# Side chains at the interface of a minibinder and a DUF7668 protein

The binder covers a mixed surface on its target, a bacterial DUF7668 domain-containing protein. Strands supply a patch of hydrophobic side chains, a helix offers a tyrosine alongside smaller polar residues, and loops add several acidic groups, an arginine and the proline that ends the chain shown here.

Target sequence: MSSEAADIPALRDGSTERPIPSAWRPLIREICGALARGDHGLSTIDAPHLEPVSAATAAHTRDSVRDYGATLVELPEQSWESSVCIWQGSRWTALVDLWSAEEGRSDLVLSLLVTPLDAGENEFRFEVHMVYTP

Starting binder, 79 residues: MPPITKEEIKAMLTLTYNGLFPPVPVAKEFGKKVRVYAAEHGKEATFRLFKSIFDELFPEVPDGEADEHVARVLRRIIH

Here is the predicted structure of the unmutated complex.
């Protein structure tokens, strides 16, 4: 287990898988917490840089979790050891490994799109792409 | 549990390389079978099995890209 709580930057280095940047982790934890509560539309999160979740995306997430049969839990620190982000040229894809009460680490992955904001070195816009099983 | 088959690996690699996703219960069962195989034979042998099948399916794909795709698929499956 990494004790590295130090700043992990958001790097724009092509198709290399990198650790999830430290700046993103609080919001990602909130998102996963909402999913654990069954809030697939993230309606209980008040975050200015989180894009609203469309009904279609929320329904797909609900169906994926239901069909998998997982009881999602709050995201443990262990997820940062396997979760990655990938710079795609104008934004990142973050792949977050979801955890369940039944199995620990599940096969479910939360895919987020993360866009840098022009004004901020540490400002980012987040969008839920999907929850899927690889 | 039945052992993983070449046909199951072909189907999964075909879907994932084309950017598609199998039904969730199918993907979950596939993952369990892959993990059993990897536990018995090791991660390197599992990679070689998947890579050999990938190359058979997509002989035109450059080796570096093929390696990367197979590695990404297995990294998400093998915990």
């Amino acid at each position: 287990m990494s004790s590295e709580a130090a700043d992990i930057p958001a790097l724009r280095d092509g198709s290399t898988e990198r650790p999830i940047p430290s700046a993103w982790r609080p919001l990602i934890r909130e998102i996963c917490g909402a999913l654990a509560r069954g809030d697939h539309g993230l309606s209980t999160i008040d975050a200015p840089h989180l894009e609203p979740v469309s009904a279609a995306t929320a329904a797909h997430t609900r169906d994926s979790v239901r069909d998998y049969g997982a009881t999602l839990v709050e995201l443990p620190e262990q997820s940062w050891e396997s979760s990655v982000c990938i710079w795609q040229g104008s934004r990142w894809t973050a792949l977050v490994d979801l955890w369940s009460a039944e199995e620990g680490r599940s096969d479910l992955v939360l895919s987020l799109l993360v866009t840098p904001l022009d004004a901020g070195e540490n400002e980012f816009r987040f969008e839920v792409h999907m929850v899927y099983t690889p | 549990m039945p052992p993983i088959t070449k046909e199951e690996i072909k189907a999964m690699l075909t879907l994932t390389y084309n950017g598609l996703f199998p039904p969730v219960p199918v993907a979950k069962e596939f993952g369990k079978k892959v993990r059993v195989y990897a536990a018995e034979h090791g991660k390197e042998a599992t990679f070689r099995l998947f890579k050999s099948i990938f190359d058979e399916l997509f002989p035109e794909v450059p080796d570096g890209e093929a390696d990367e795709h197979v590695a990404r698929v297995l990294r998400r499956i093998i915990h």

On the target, the strand patch comprises Val84, Ile86, Leu95, Met130 and Tyr132, and the helix contributes Ser64, Asp67 and Tyr68. The loops carry Glu17, Glu103, Arg105, Asp107, Thr133 and Pro134.

The starting binder rests a loop residue, Phe21, on the strand patch. Its second helix sets Val24 and Lys28 against the target's helix, while Ala27 and Arg35 meet target Thr133 and Asp107, respectively. Its fourth helix presents Arg72, Arg75 and Arg76 to acidic target residues, and its terminal His79 reaches the target's Arg105 loop. All the structures and binding effects described here are computed, not measured.

## Round 1: Met12→His

Under Met12→His, predicted affinity for the target goes up sharply. Met12, in the binder's first helix, has no lasting contact with the target, and the histidine only grazes target Pro134. Binder Ile77 also comes to rest on that proline, so the effect may be indirect, but these small changes do not explain so large a gain. His12 is carried forward in the running best.

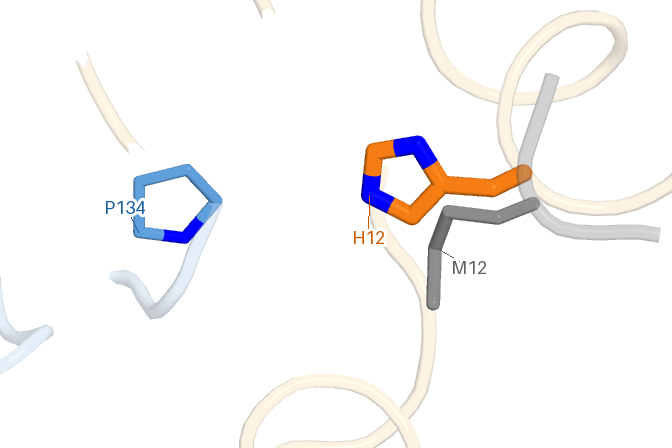
Met12→His beside target Pro134, with the old side chain in gray, the new one in orange and the target in blue. Dashes in these pictures mark polar contacts in a single prediction; only those that persist from model to model count as bonds in the text.

## Round 2: Arg76→His

Relative to the running best, Arg76→His is predicted to bind far worse. In the running best, this fourth-helix arginine forms salt bridges with target Glu17 and Asp97, hydrogen-bonds to the Ser82 backbone and lies against Pro134, despite the nearby positive charge of target Arg105.

Histidine touches target Leu95 and Pro134 but makes none of those polar links, and binder Arg72 loses its hydrogen bond to the target's Ser15 backbone. A shorter, mostly neutral side chain seems poorly suited to these acidic neighbours. Arg76 stays.

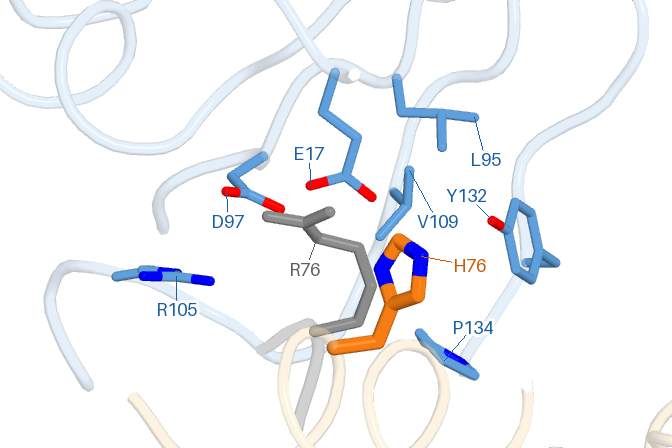
Arg76→His among target residues including Glu17, Leu95, Asp97, Arg105 and Pro134.

## Round 3: Arg35→Glu/Arg76→Lys

Introduced into the running best, Arg35→Glu/Arg76→Lys greatly loosens predicted binding. The variant cannot be placed reliably on the target, so its contacts are unknown. Lysine preserves the charge at binder position 76, whereas glutamate reverses that of Arg35, the second helix's salt-bridge partner for target Asp107. Repulsion there is plausible, though this round cannot separate the mutations. Neither is kept.

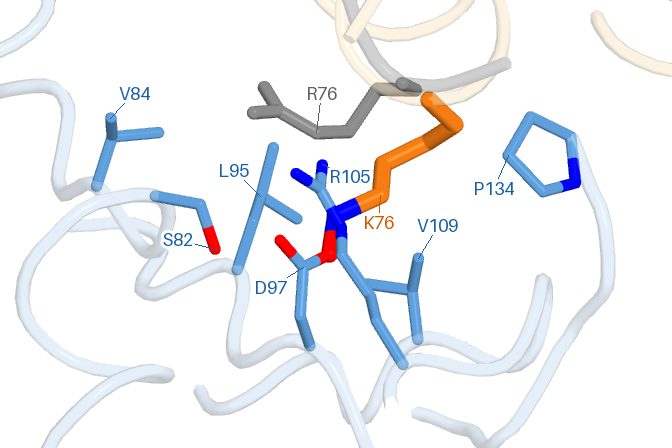
Arg76→Lys with target residues including Ser82, Leu95, Asp97, Arg105 and Pro134.

## Round 4: Glu68→Thr/His79→Ser

The Glu68→Thr/His79→Ser variant, built from the running best, is computed to be much the weaker binder. Binder Glu68, on the fourth helix, only brushes target Ser15, and threonine finds no regular partner. At the binder's end, serine keeps a hydrogen bond to target Arg105 but gives up histidine's packing against it and the hydrogen bond to target Asp107. Binder Ile77 also leaves target Pro134. The terminal change looks the likelier cause, but it is not isolated, and both are dropped.

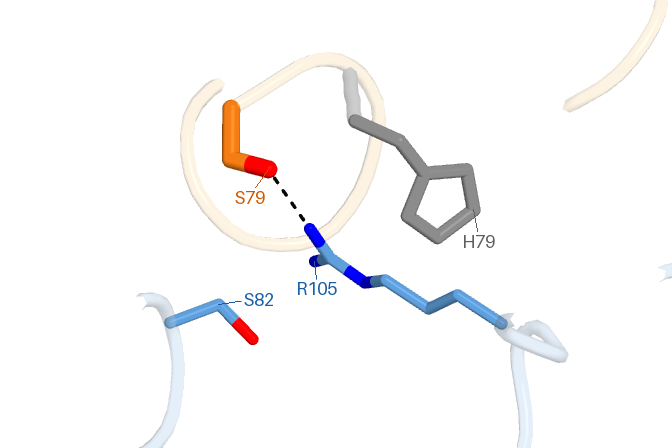
His79→Ser near target Ser82 and Arg105, with the old binder superimposed on the new pose.

## Round 5: Ala27→Ser/Arg76→Glu

Once Ala27→Ser/Arg76→Glu is made, the modelled interaction is severely undermined. No trustworthy arrangement of the complex emerges. Judging from the old contacts, serine adds a hydroxyl where the binder's second helix meets target Thr133, and glutamate brings a negative charge to where arginine pairs with target Glu17 and Asp97. Either could contribute, and the running best is unchanged.

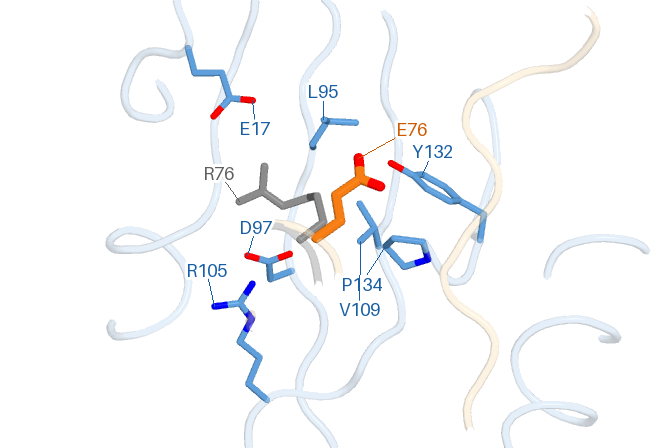
Arg76→Glu overlaid on the earlier design's pose, near target Glu17, Asp97, Arg105 and Pro134.

## Round 6: Phe21→Ile/Arg76→Val

Under Phe21→Ile/Arg76→Val, computed affinity falls steeply. The phenylalanine in the binder's loop spans target Met130 and Tyr132, while isoleucine reaches only Met130. Valine retains arginine's contact with target Pro134 but cannot supply its salt bridges or its hydrogen bond, and binder Arg72 again lets go of target Ser15. With losses at both sites, the cost cannot be apportioned. The pair is set aside.

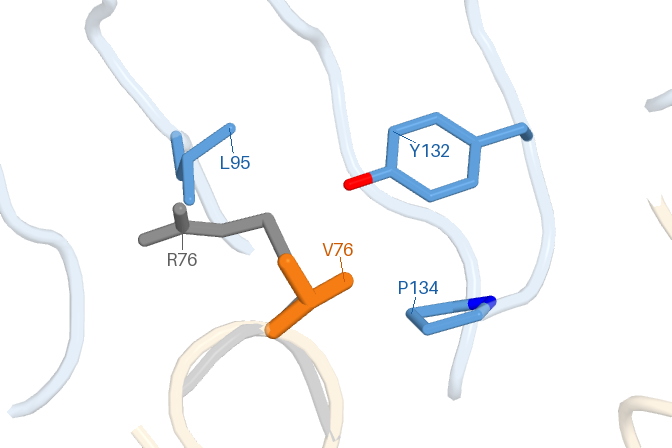
Arg76→Val beside target Leu95, Tyr132 and Pro134, with the old binder superimposed on the new pose.

## Round 7: Arg72→Asn/Arg76→Asn

Compared with the running best, Arg72→Asn/Arg76→Asn is expected to bind much more weakly. Both fourth-helix arginines pair with target Glu17, and Arg72 also contacts target Ile86 and the Ser15 backbone. Asparagine can hydrogen-bond, but it has neither their charge nor their reach. That may account for the loss, although the variant's position is too uncertain to read new contacts from. Both arginines remain.

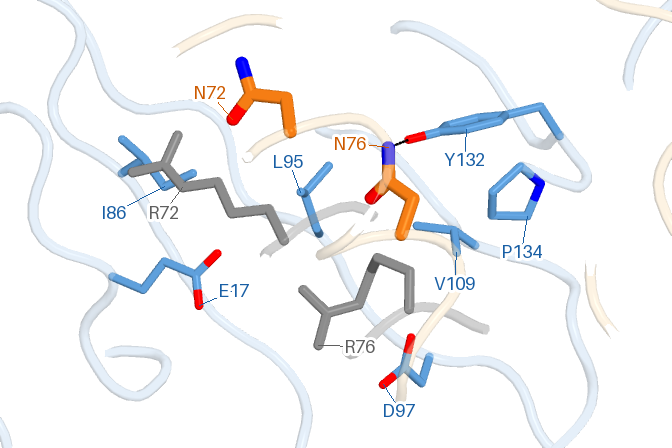
Arg72→Asn/Arg76→Asn with target residues including Glu17, Ile86, Leu95, Asp97 and Pro134.

## Round 8: Arg76→Ile

Engineered into the running best, the Arg76→Ile mutation drastically loosens predicted binding. There is no dependable bound structure to inspect, but a branched hydrocarbon cannot replace arginine's links to target Glu17, Asp97 and Ser82. As this mutation stands alone, it suggests that hydrophobic bulk is not enough at binder position 76. It is not retained.

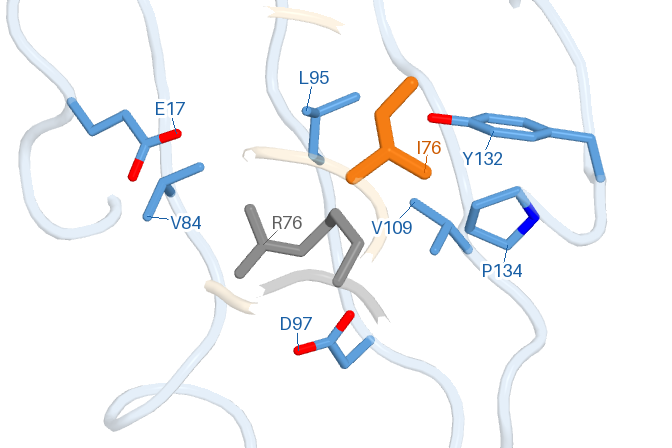
Arg76→Ile among target residues including Glu17, Val84, Leu95, Asp97 and Pro134.

## Round 9: His12→Tyr

The His12→Tyr variant is made from the running best, and it is predicted to be the weaker binder. Tyrosine settles against target Pro134, which histidine only skims. Elsewhere, however, binder Phe21 loses target Met130, and binder Arg76 loses its links to target Ser82 and Asp97. The larger ring may gain its own contact by displacing more useful ones. His12 stays.

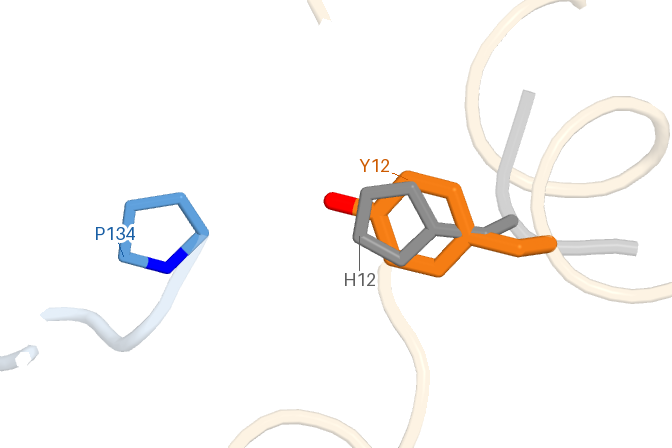
His12→Tyr next to target Pro134.

## Round 10: Phe21→Tyr/Val24→Leu

With Phe21→Tyr/Val24→Leu in place, the computed interaction is greatly weakened. Binder Phe21 lies on target Met130 and Tyr132, and Val24, in the binder's second helix, fits against target Ser64, Asp67 and Tyr68. Both replacements are larger and might crowd these surfaces, but the variant has no reliable placement with which to check that idea. Neither goes forward.

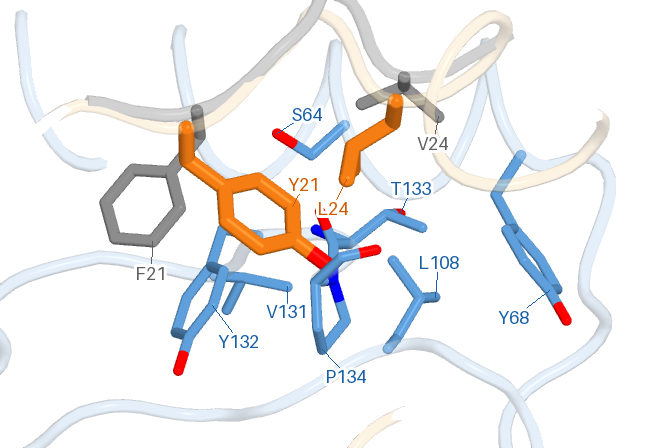
Phe21→Tyr/Val24→Leu overlaid on the earlier design's pose, with target residues including Ser64, Tyr68 and Tyr132.

## Round 11: Gly31→His

Under Gly31→His, predicted affinity rises. Glycine offers the target no lasting contact from this point on the binder's second helix. Histidine lies against target Asp107, Thr133 and Pro134 and hydrogen-bonds to Asp107 and the Pro134 backbone. Its ring, able both to pack and to bond, appears to fill unused space between the target's loops. Binder Pro25 also gains contact with target Asp67, while binder Ile77 slips off Pro134. His31 joins His12 in the running best.

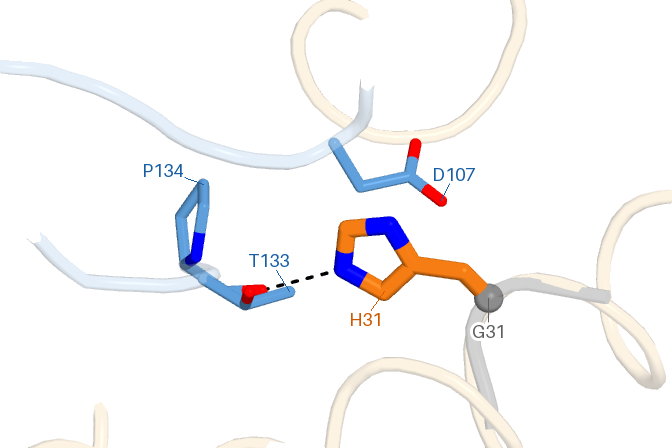
Gly31→His with target Asp107, Thr133 and Pro134.

## Round 12: His31→Lys

Relative to the running best, His31→Lys is expected to bind far worse. Lysine still touches target Asp107 and Thr133 and bonds to the Pro134 backbone, but the hydrogen bond to Asp107 and the packing on the proline are gone. Despite its positive charge, it forms no salt bridge with the aspartate. The ring's shape and bonding geometry seem to matter more here than charge, and His31 is retained.

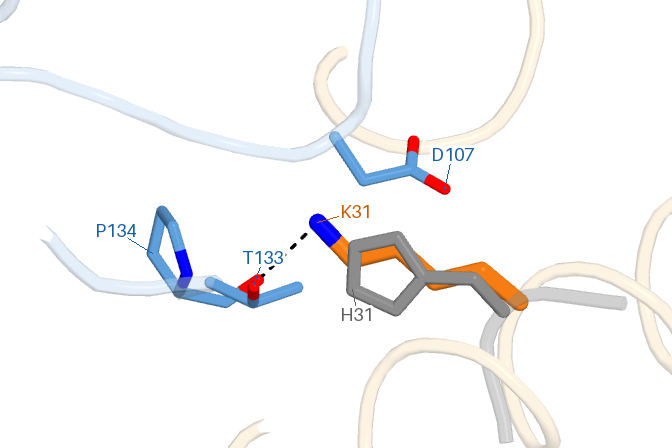
His31→Lys beside target Asp107, Thr133 and Pro134.

## Round 13: Phe21→Met/Lys28→Met

Placed in the running best, Phe21→Met/Lys28→Met loosens modelled binding by a wide margin. Beforehand, binder Phe21 rests on target Tyr132, and binder Lys28 lies along target Tyr68 and hydrogen-bonds to its backbone. Methionine can mimic lysine's hydrocarbon stem but lacks its amino group, and it is more flexible than phenylalanine. The new complex is too uncertain to show which matters, and both mutations are discarded.

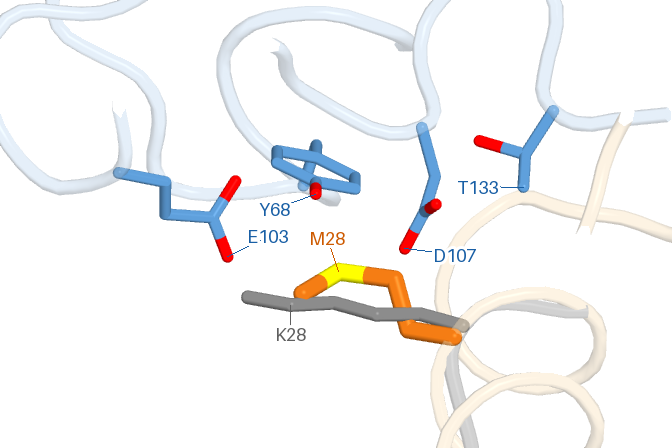
Lys28→Met overlaid on the earlier design's pose, near target Tyr68, Glu103, Asp107 and Thr133.

## Round 14: His79→Arg

Built from the running best, the His79→Arg variant is predicted to be neither appreciably stronger nor weaker. The binder's terminal histidine hydrogen-bonds to target Arg105 and Asp107 and leans on Arg105. Arginine keeps that packing, bonds to the backbone of target Arg105 and Ser106, and forms a salt bridge with Asp107. Bringing its charge close to Arg105 may cancel any benefit. His79 stays.

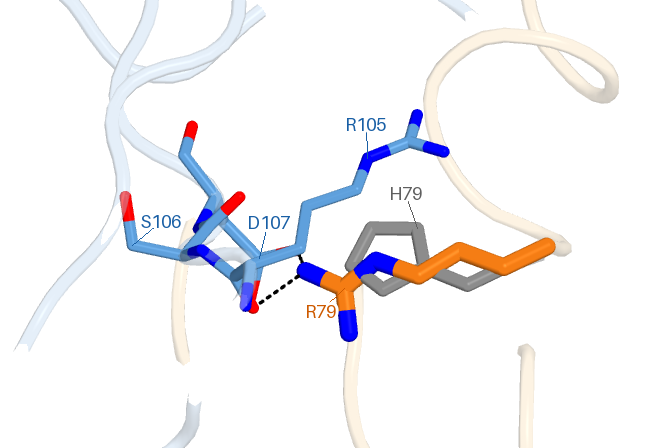
His79→Arg with target Arg105, Ser106 and Asp107.

## Round 15: Arg76→Lys

Once Arg76→Lys is made, the predicted interaction remains about as strong as in the running best. In that design, binder Arg76 contacts target Pro134 and the Ser82 backbone, without its earlier salt bridges. Lysine gives up Ser82, lies against target Leu95 and Pro134, and pairs with Asp97, still close to Arg105.

A long, positive side chain of either kind seems to serve. This points to Arg35→Glu as the main liability in round 3, although the binder has since gained His31. The running best keeps Arg76.

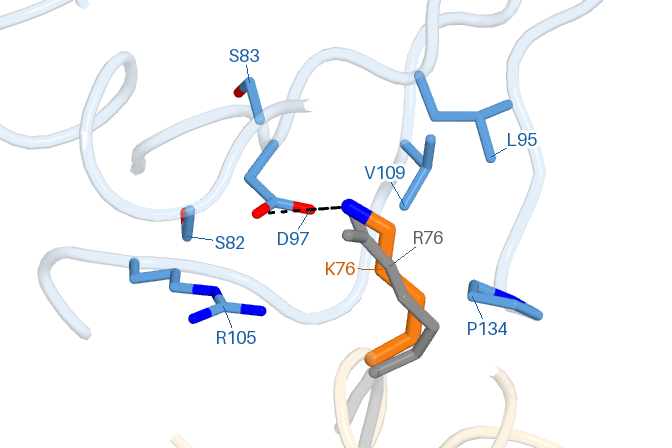
Arg76→Lys among target residues including Ser82, Leu95, Asp97, Arg105 and Pro134.

## Round 16: Arg75→His

Under Arg75→His, modelled affinity goes down. From the binder's fourth helix, arginine forms a salt bridge with target Glu17, whereas histidine makes only glancing contact with target Arg105. Loss of the charge pair is the simplest reading, and Arg75 is kept.

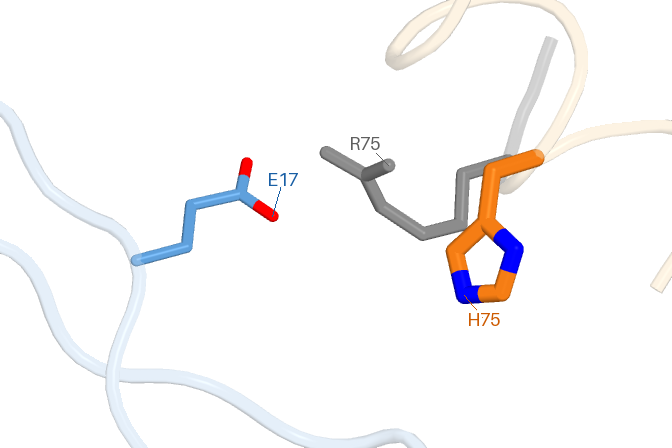
Arg75→His beside target Glu17.

## Round 17: His79→Gln

Against the running best, His79→Gln is predicted to bind less well. Glutamine still rests on target Arg105 but loses histidine's hydrogen bonds to that residue and to Asp107. Since arginine is tolerated here and also makes polar links to this target loop, packing alone appears insufficient. The mutation is dropped.

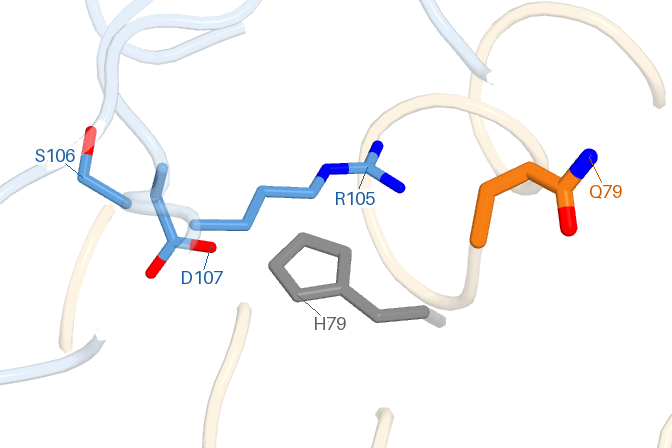
His79→Gln near target Arg105, Ser106 and Asp107.

## Round 18: Phe21→Val/Arg72→Tyr

Engineered into the running best, Phe21→Val/Arg72→Tyr tightens predicted binding. Valine in the binder's loop touches target Met130 and Tyr132, where phenylalanine by this stage touches only Tyr132. Tyrosine abandons arginine's links to target Ser15 and Glu17 and lies on target Leu95 instead, while binder Arg75 gains packing against Glu17.

Better coverage of the hydrophobic strands may outweigh the lost polar contacts, particularly as Arg75 still pairs with the glutamate. Neither mutation is tested alone, so the gain belongs to the pair, and both are carried forward.

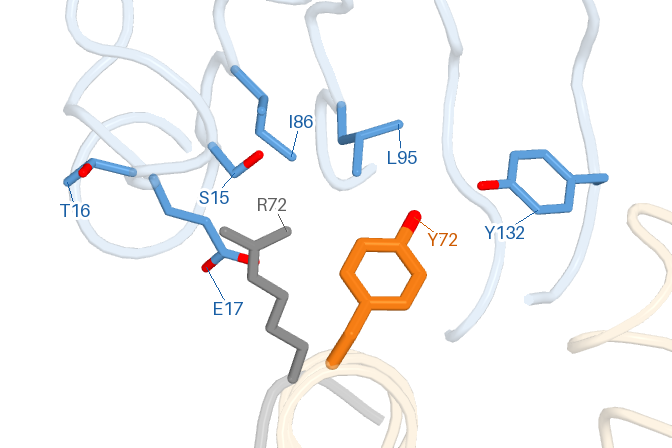
Arg72→Tyr with target residues including Ser15, Glu17, Ile86, Leu95 and Tyr132.

## Round 19: Glu8→Asp

The Glu8→Asp variant, derived from the running best, is computed to bind about equally well. Neither side chain keeps up any contact with the target from this site in the binder's first helix, which fits the lack of effect from shortening it while preserving its charge. Glu8 stays.

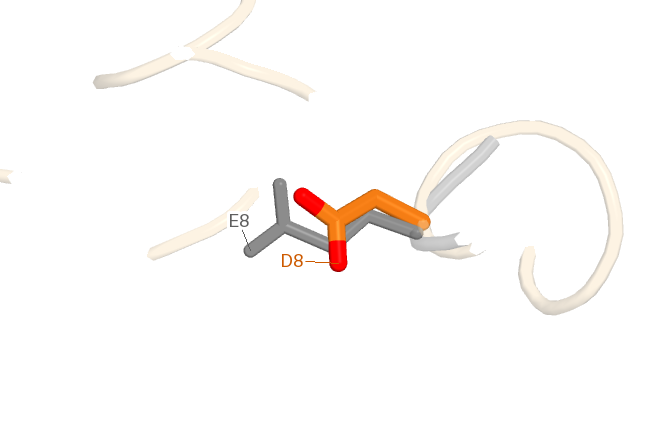
Glu8→Asp, with no target residue near enough to be drawn.

## The resulting design

The best design overall carries Met12→His/Phe21→Val/Gly31→His/Arg72→Tyr. It is predicted to bind far better than the starting binder, and its interface is modelled with confidence.

Final sequence: MPPITKEEIKAHLTLTYNGLVPPVPVAKEFHKKVRVYAAEHGKEATFRLFKSIFDELFPEVPDGEADEHVAYVLRRIIH

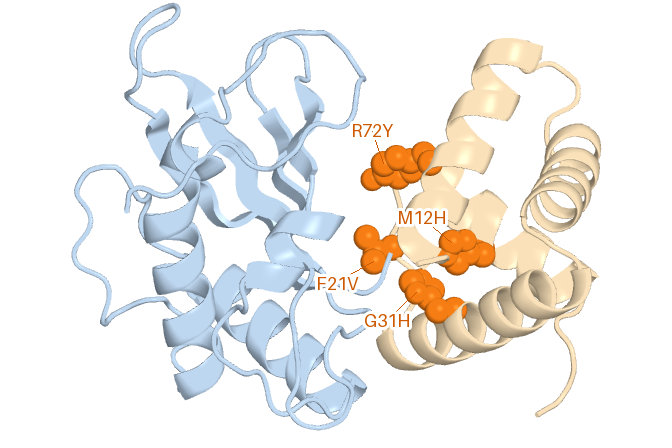
The whole final complex, with the target in pale blue, the binder in pale orange and the side chains that differ from the start as orange spheres.

## What this target wants from a binder

Facing the target's acidic residues, the predictions favor long, positive side chains: arginine at binder position 75 for target Glu17, arginine or lysine at 76 near target Glu17 and Asp97, and, on less direct evidence, arginine at 35 for target Asp107. At binder position 79, histidine or arginine supplies hydrogen bonds to the target's Arg105 loop.

The predictions also favor histidine at binder position 31, where it fits against target Asp107, Thr133 and Pro134, and at position 12, for reasons the contacts leave unclear. Over the strands, binder Val21 and Tyr72 are favored as a pair, covering target Met130, Tyr132 and Leu95. Binder Val24, Pro25, Ala27 and Lys28 complete the interface along the target's helix and Thr133, though none is tested individually.

The single changes that the predictions argue against are histidine or isoleucine at binder position 76, histidine at 75, lysine at 31, glutamine at 79 and tyrosine in place of histidine at 12. Paired mutations also caution against acidic residues at 35 or 76, and against enlarging 21 and 24 together. Overall, the favored binder covers the hydrophobic patch, fills the space beside the terminal proline and keeps positive charge within reach of the target's carboxylates.